The target was the ricin B-type lectin domain of SNAI', a ribosome-inactivating protein from elder (Sambucus nigra). The site was a patch of hydrophobic side chains on short strands and neighboring loops, bordered by polar and charged groups. Every structure and outcome here was computed, and nothing was measured at the bench.

The target sequence: VEPLVTFIVGYEQMCLETNPGNNDVSLGDCSVKSASKVDQKWALYGDGTIRVNNDRSLCVTSEGKSSNEPIIILKCLGWANQRWVFNTDGTISNPDSKLVMHVDQNDVPLRKIILSHPSGTSNQQWIAS

The starting design, a 63-residue minibinder: MKHSEAERRRMAERLAERSIARIKRGEQPGSGSGALKGYSPEERREIWAQFRRLFRERYEALQ

In silico complex, binder last:
């Protein structure tokens, strides 16, 4: 079964993105201009992994299981901290930690993604589109 | 901030080293959530920001 390839739109209608060659994820303006150096398309696999579409060996990964810990990109190795669920309430959760993807509004220069307790706030809302 | 810049930097280095050591052993990354118990939210954000850079540098060195 082929994975779903999608944009992941979050806080302030910005897209989850990563740059080739680094291990960070952040938010950026959603772009249909493929000339950008950022990757904003993700392959959602049935095993719960969220993979960089242009390099499907790379997975969205949480550092640890606690609130405020970074979400980064690492090689897909089947770890529990690489498994995510898109929930009907708009959150993307990691079942192992029971925490959700959260945009750190106070991060400077900002838009880094962390694990956080569910709070019902807009910076935890995501749409695969 | 209650902790000096040097203390915060040293903590970020320690967290990155611990996470990388786990990866070298074939374990999922993790630096220990309790390590930052004495740190304020602002300090934790700054420490995690440094961690992201330091972790990336060390992880790339493994490749």
């Amino acid at each position: 079964v082929e994975p779903l390839v999608t944009f992941i739109v979050g806080y302030e209608q910005m897209c989850l993105e990563t740059n080739p060659g680094n291990n960070d994820v952040s938010l950026g303006d959603c772009s249909v201009k493929s000339a950008s150096k950022v990757d904003q398309k993700w392959a959602l696999y049935g095993d719960g992994t969220i993979r960089v579409n242009n390099d499907r060996s790379l997975c969205v990964t949480s550092e640890g299981k606690s609130s405020n810990e970074p979400i980064i990109i690492l090689k897909c190795l089947g770890w529990a901290n690489q498994r995510w669920v898109f929930n009907t309430d708009g959150t993307i959760s990691n079942p192992d930690s029971k925490l959700v993807m959260h945009v750190d509004q106070n991060d400077v220069p900002l838009r880094k993604i962390i694990l956080s307790h569910p709070s019902g706030t807009s910076n935890q809302q995501w749409i695969a589109s | 901030m209650k902790h000096s810049e040097a203390e915060r930097r040293r903590m970020a280095e320690r967290l990155a080293e611990r996470s990388i050591a786990r990866i070298k052993r074939g374990e999922q990354p993790g630096s220990g959530s309790g390590a930052l118990k004495g740190y304020s939210p602002e300090e934790r954000r700054e420490i995690w920001a440094q961690f992201r850079r330091l972790f990336r540098e060390r992880y790339e060195a493994l490749q």

The binder met the site mainly through a loop and its second helix. In the loop, Gln28 and Pro29 rested on target Trp79, while Gly30 and Ser31 hydrogen-bonded to target Glu63. The helix laid Trp48, Phe51, Phe55 and Tyr59 across the target's Pro70, Ile72 and Leu74. A script made each variant by mutating the best binder so far, called the template.

The first variant changed glutamine 28 to tryptophan and proline 29 to lysine. The glutamine had touched target Trp79 and Asn81, the proline Leu74 and Trp79. Predicted affinity decreased, and the binder could not be placed reliably. The loop may have needed proline's rigidity, glutamine's fit, or both.

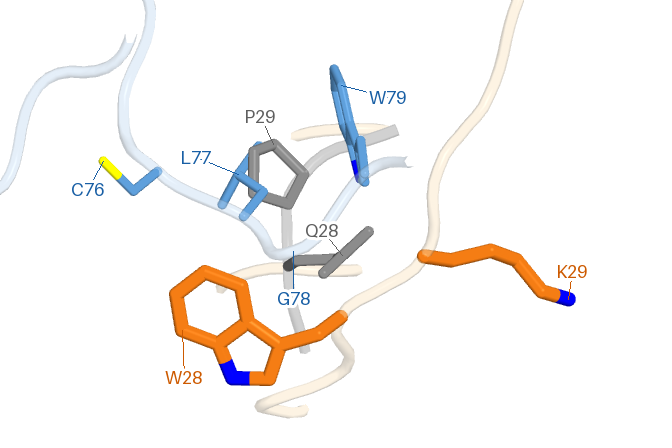
Glutamine 28 to tryptophan and proline 29 to lysine, with old side chains in gray, new ones in orange and target residues, including Leu77 and Trp79, in blue. Dashes in these pictures mark polar contacts in a single prediction; the text goes by what most predictions agree on, which may be fewer bonds.

Next came glycine 30 to aspartate and tryptophan 48 to methionine. The glycine backbone had bonded to target Glu63, and the tryptophan had lain against target Glu69 and Pro70. The modelled interaction got stronger, and this became the template. Met48 kept the Pro70 contact, while Asp30 touched target Gly64 despite sitting near the like-charged Glu69. Binder Ser31 now bonded backbone to backbone with target Glu63 and also reached Glu69, as the earlier hydrogen bonds to Glu63 disappeared. A better-seated loop may explain the gain, though neither mutation was tested alone.

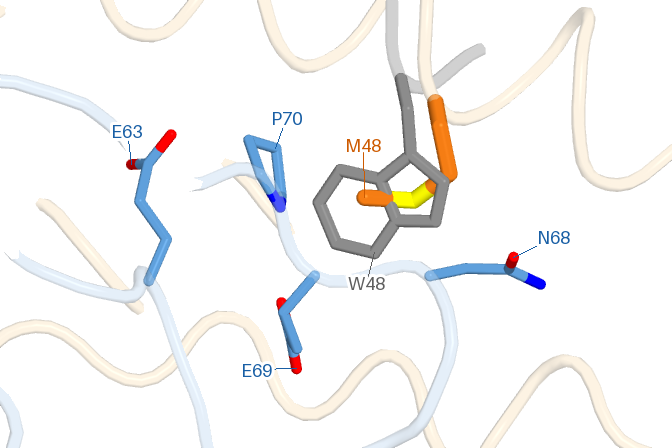
Tryptophan 48 to methionine, with target Glu63, Asn68, Glu69 and Pro70.

Serine 33 to threonine was paired with methionine 48 to alanine. The serine had hydrogen-bonded to target Glu69, and the methionine had covered target Pro70. The calculation strongly disfavored the pair and gave no dependable pose. Threonine's branch may have crowded the loop, or alanine may have been too short to reach Pro70.

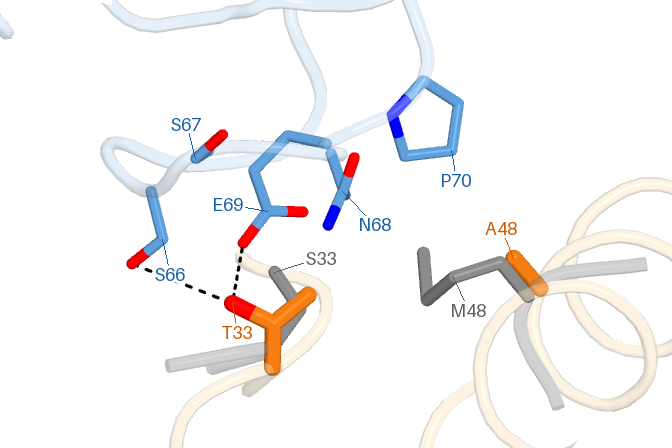
Serine 33 to threonine and methionine 48 to alanine, with target Ser66 through Pro70.

On the second helix, a variant changed arginine 56 to lysine and glutamate 60 to arginine. Arg56 had formed a salt bridge with target Asp24, while Glu60 had no regular partner. Predicted affinity was essentially unchanged, so the template stayed. Lys56 preserved the bridge, as its positive charge would suggest, and Arg60 only grazed target Gly21.

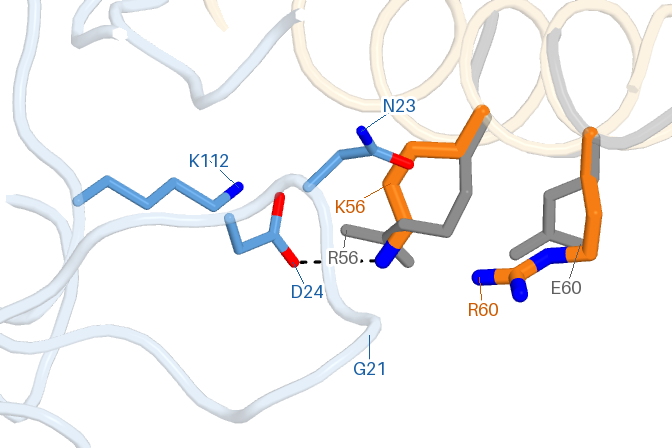
Arginine 56 to lysine and glutamate 60 to arginine, with target Gly21, Asn23 and Asp24.

Glutamine 28 to phenylalanine, proline 29 to methionine and arginine 52 to lysine came together. The loop pair had rested on target Trp79, with the glutamine also bonding to the backbone of target Ala80, and the arginine had lain against target Pro70 and Lys112. This variant was predicted to bind far worse, and its placement was uncertain. Phenylalanine cannot make glutamine's side-chain hydrogen bonds, which is one possible cause.

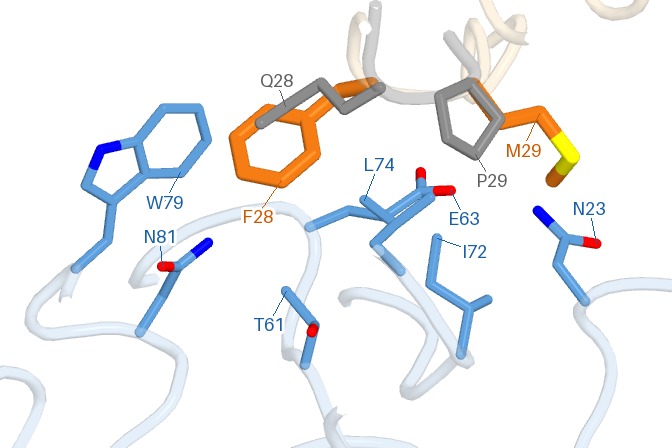
Glutamine 28 to phenylalanine and proline 29 to methionine, with target residues including Leu74, Trp79 and Asn81.

Another variant combined serine 33 to histidine, arginine 44 to asparagine and arginine 45 to leucine. On the target, these residues had respectively bonded to Glu69, brushed Asn68 and leaned on Asn106. The modelled interaction got much weaker, with no trustworthy arrangement to inspect. Histidine may have been too bulky for the serine's place.

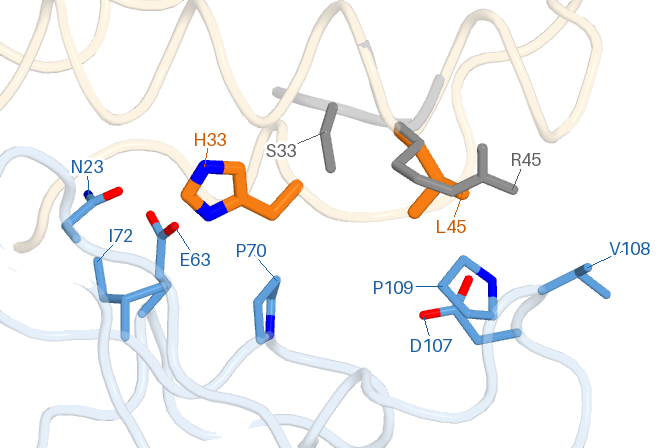
Serine 33 to histidine and arginine 45 to leucine, with target residues including Glu63, Pro70 and Asp107.

Then came glycine 26 to methionine, arginine 45 to threonine and arginine 56 to asparagine. The glycine had skimmed target Trp79, while the arginines had met target Asn106 and Asp24. Predicted affinity decreased sharply, and the pose was unresolved. Neutral asparagine could not have kept the Asp24 salt bridge, though the other mutations may have contributed.

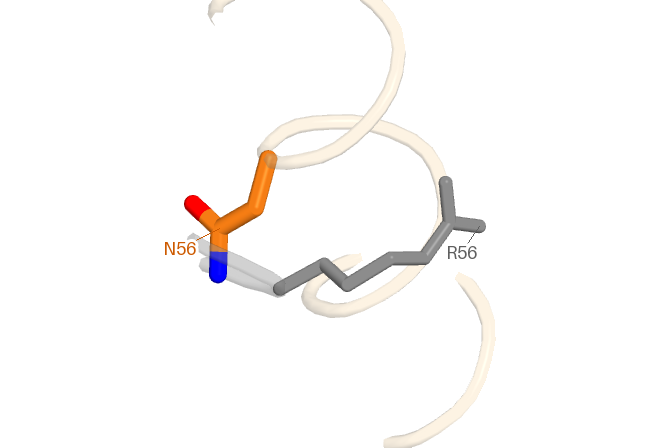
Arginine 56 to asparagine on the binder.

Within the loop, aspartate 30 to leucine accompanied serine 33 to histidine. The aspartate had touched target Gly64 and sat near Glu69, the serine's partner on the target. The result was heavily disfavored by the calculation and could not be positioned with confidence. Any relief of charge repulsion was apparently outweighed, perhaps by the larger side chains.

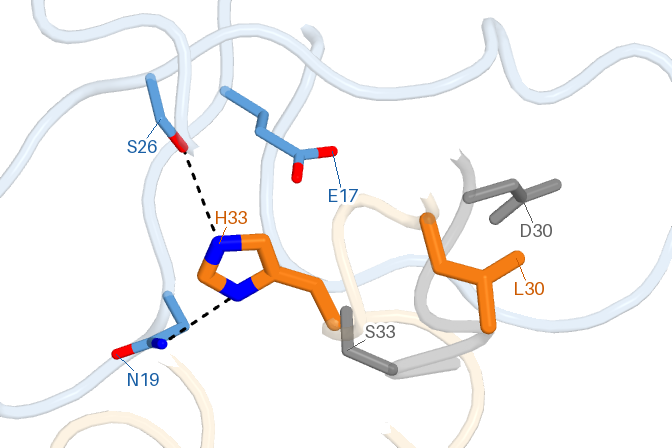
Aspartate 30 to leucine and serine 33 to histidine, with target Glu17, Asn19 and Ser26.

Glutamate 57 to alanine and glutamate 60 to arginine replaced two residues with no lasting target contact. The variant was predicted to bind worse. Ala57 found no partner, and Arg60 just reached target Asn23. Some contacts appeared elsewhere, but binder Phe51 lost target Pro70 and binder Arg52 lost target Lys112, suggesting that the helix sat less well.

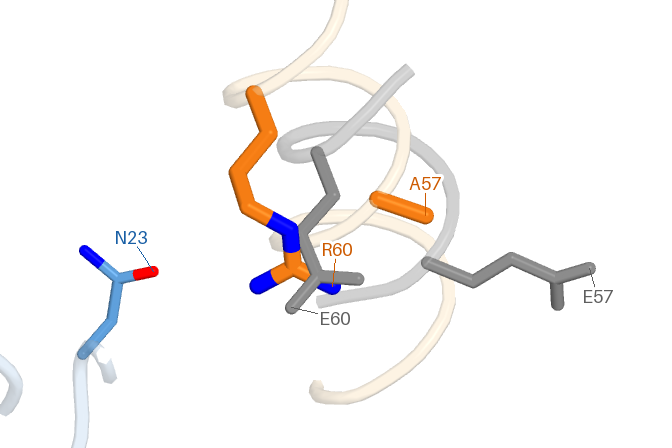
Glutamate 57 to alanine and glutamate 60 to arginine, with target Asn23.

Proline 29 to glutamine was tried with serine 31 to histidine. The proline had nestled against target Leu74 and Trp79, and the serine had bonded to target Glu63 and Glu69. Predicted affinity fell steeply, leaving no clear binding geometry. Either mutation could have disturbed the loop's shape.

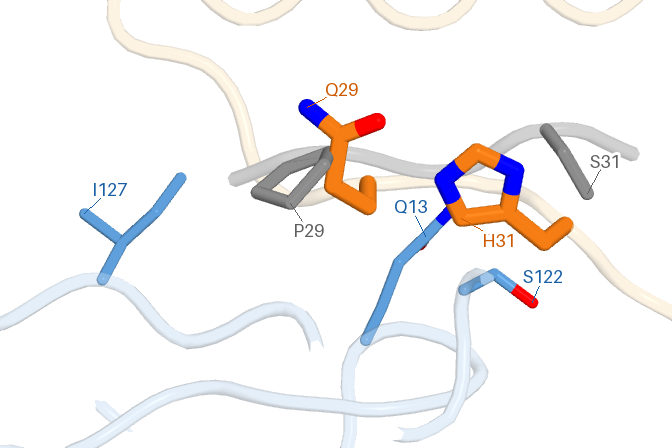
Proline 29 to glutamine and serine 31 to histidine, with target Gln13, Ser122 and Ile127.

Arginine 45 to leucine and tyrosine 59 to leucine altered helix residues that had touched target Asn106 and Leu74, respectively. The modelled interaction became far weaker, and no reliable pose emerged. Leucine is hydrophobic but shorter than either original, so lost reach is a plausible cause.

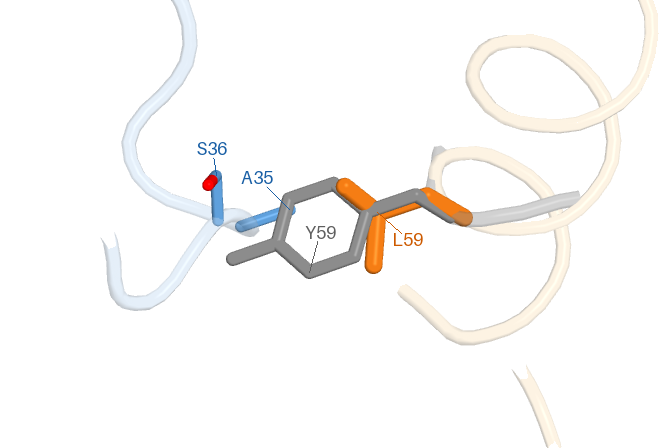
Tyrosine 59 to leucine, with target Ala35 and Ser36.

The following variant changed serine 31 to lysine and tyrosine 59 to methionine. The serine had linked the loop to target Glu63 and Glu69, and the tyrosine had covered target Leu74. It was predicted to bind much worse, with its position in doubt. A positive charge near those glutamates apparently could not make up for losing the small serine, the aromatic ring, or both.

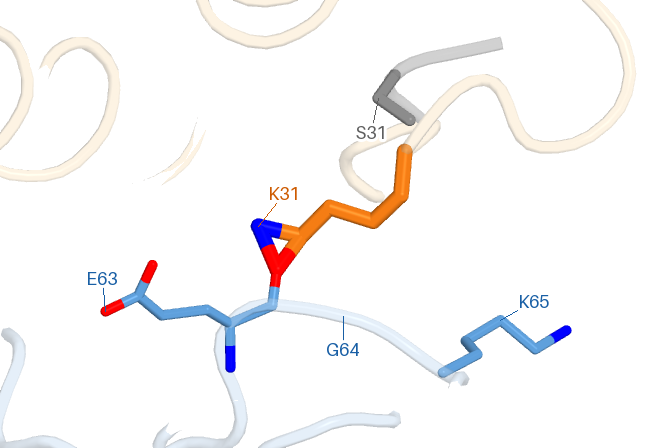
Serine 31 to lysine, with target Glu63, Gly64 and Lys65.

Glutamate 27 to lysine, glutamine 28 to tyrosine and phenylalanine 55 to leucine were introduced together. On the target, the glutamate had grazed Trp79, the glutamine had engaged Trp79 through Asn81, and the phenylalanine had pressed on Glu63 and Ile72. The calculation strongly disfavored this set. Without a dependable pose, lost hydrogen bonding and thinner packing were only candidate explanations.

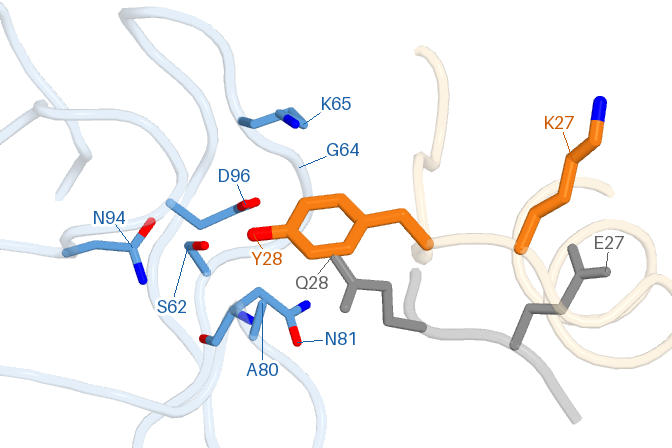
Glutamate 27 to lysine and glutamine 28 to tyrosine, with target residues including Lys65, Ala80 and Asn81.

Arginine 53 to valine was combined with glutamate 60 to arginine. Neither original had touched the target consistently. Predicted affinity increased, and both mutations entered the template. Val53 made no regular contact, and Arg60 merely brushed target Gly21 and Asn23, so the contacts did not explain the gain. Arg60 had also appeared in an unchanged and a disfavored variant, and could not take the credit alone.

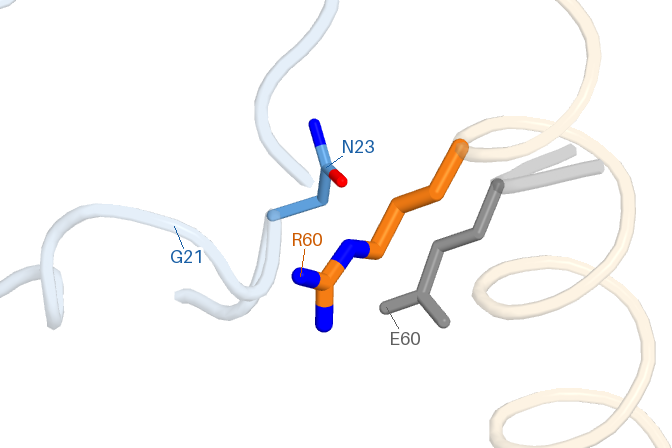
Glutamate 60 to arginine, with target Gly21 and Asn23.

Next were leucine 15 to methionine, serine 40 to threonine and arginine 56 to lysine. Only the arginine had held a steady target partner, Asp24. The modelled interaction got much stronger, making this the template. Lys56 kept the salt bridge and also lay against target Asn23 and Asp24. Met15 and Thr40 stayed off the interface, and binder Asp30 lost its contact with target Gly64. The lysine's fit may have helped, but it had brought no gain earlier alongside Arg60, so the surrounding mutations probably mattered.

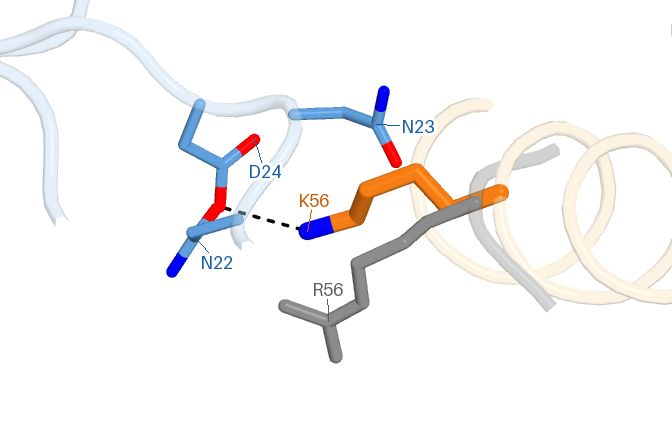
Arginine 56 to lysine, with target Asn22, Asn23 and Asp24.

Glutamine 28 to leucine was paired with arginine 52 to leucine. The glutamine had rested on target Trp79 and Asn81 and bonded to the backbones of Ala80 and Asn81, while the arginine had touched target Pro70 and Lys112. A large decrease in predicted affinity followed. Leu28 kept the packing without the hydrogen bonds, and Leu52 retained only Pro70. Hydrophobic contact alone seemed insufficient at one or both positions.

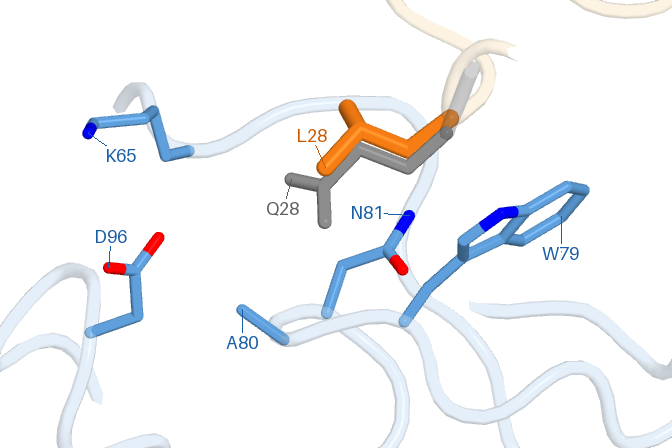
Glutamine 28 to leucine, with target Trp79, Ala80 and Asn81.

Glutamine 28 to arginine came with phenylalanine 55 to leucine. The glutamine had held the same target stretch, and the ring had spanned target Glu63, Ile72 and Leu74. This variant was predicted to bind far worse and had no secure placement. Arginine can donate hydrogen bonds but may have been too long, while leucine offered less surface than the ring.

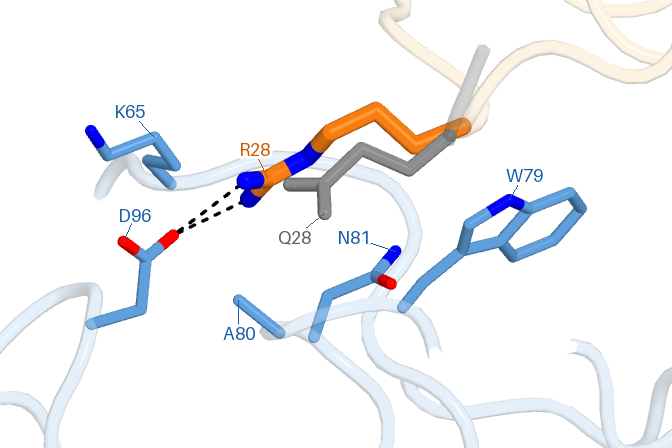
Glutamine 28 to arginine, with target Lys65, Trp79 and Asn81.

Isoleucine 20 to methionine accompanied glutamine 28 to tyrosine. The isoleucine had no persistent contact, whereas the glutamine had gripped target Trp79 through Asn81. The modelled interaction got much weaker. Tyr28 touched target Lys65, Trp79 and Asn81 but made no bonds to the backbone. Binder Ser33 also lost its bond to target Glu69, and binder Phe55 left target Leu74, suggesting that the interface had shifted.

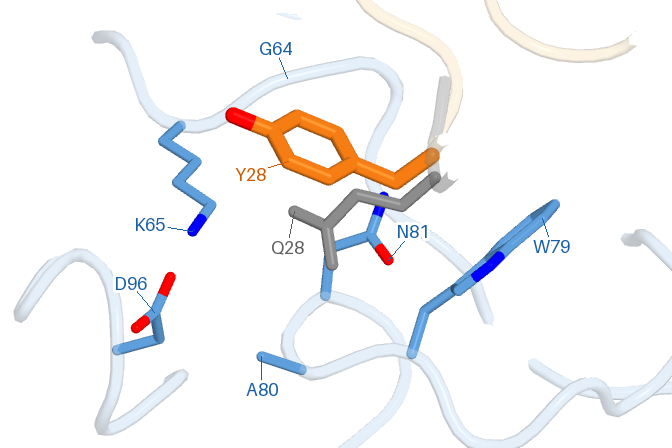
Glutamine 28 to tyrosine, with target Lys65, Trp79, Ala80 and Asn81.

The best design overall carried Met15, Asp30, Thr40, Met48, Val53, Lys56 and Arg60, and was predicted to bind far better than the start.

Its sequence: MKHSEAERRRMAERMAERSIARIKRGEQPDSGSGALKGYTPEERREIMAQFRVLFKERYRALQ

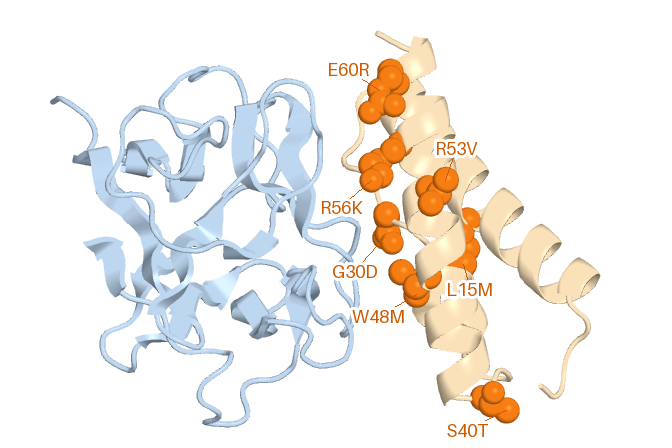
The final complex, with the target in pale blue, the binder in pale orange and side chains that differ from the start as orange spheres.

Against this target, the predictions favored a loop with precise polar contacts. Binder Gln28 combined packing on target Trp79 with hydrogen bonds to the adjacent backbone, Pro29 sat against the same ring, and the small Ser31 and Ser33 bonded to target Glu69, with Ser31 also pairing with the backbone of target Glu63. Every variant that replaced one of these four was disfavored, although each carried more than one mutation.

Along the helix, the predictions favored Met48, Phe51 and the long Arg52 around target Pro70, aromatic Phe55 and Tyr59 over the target's Ile72 and Leu74 patch, and a positive side chain at binder position 56 facing target Asp24. They argued against adding bulk at the loop serines, exchanging Gln28 for a hydrophobic or longer residue, and trading the rings at positions 55 and 59 for aliphatic side chains.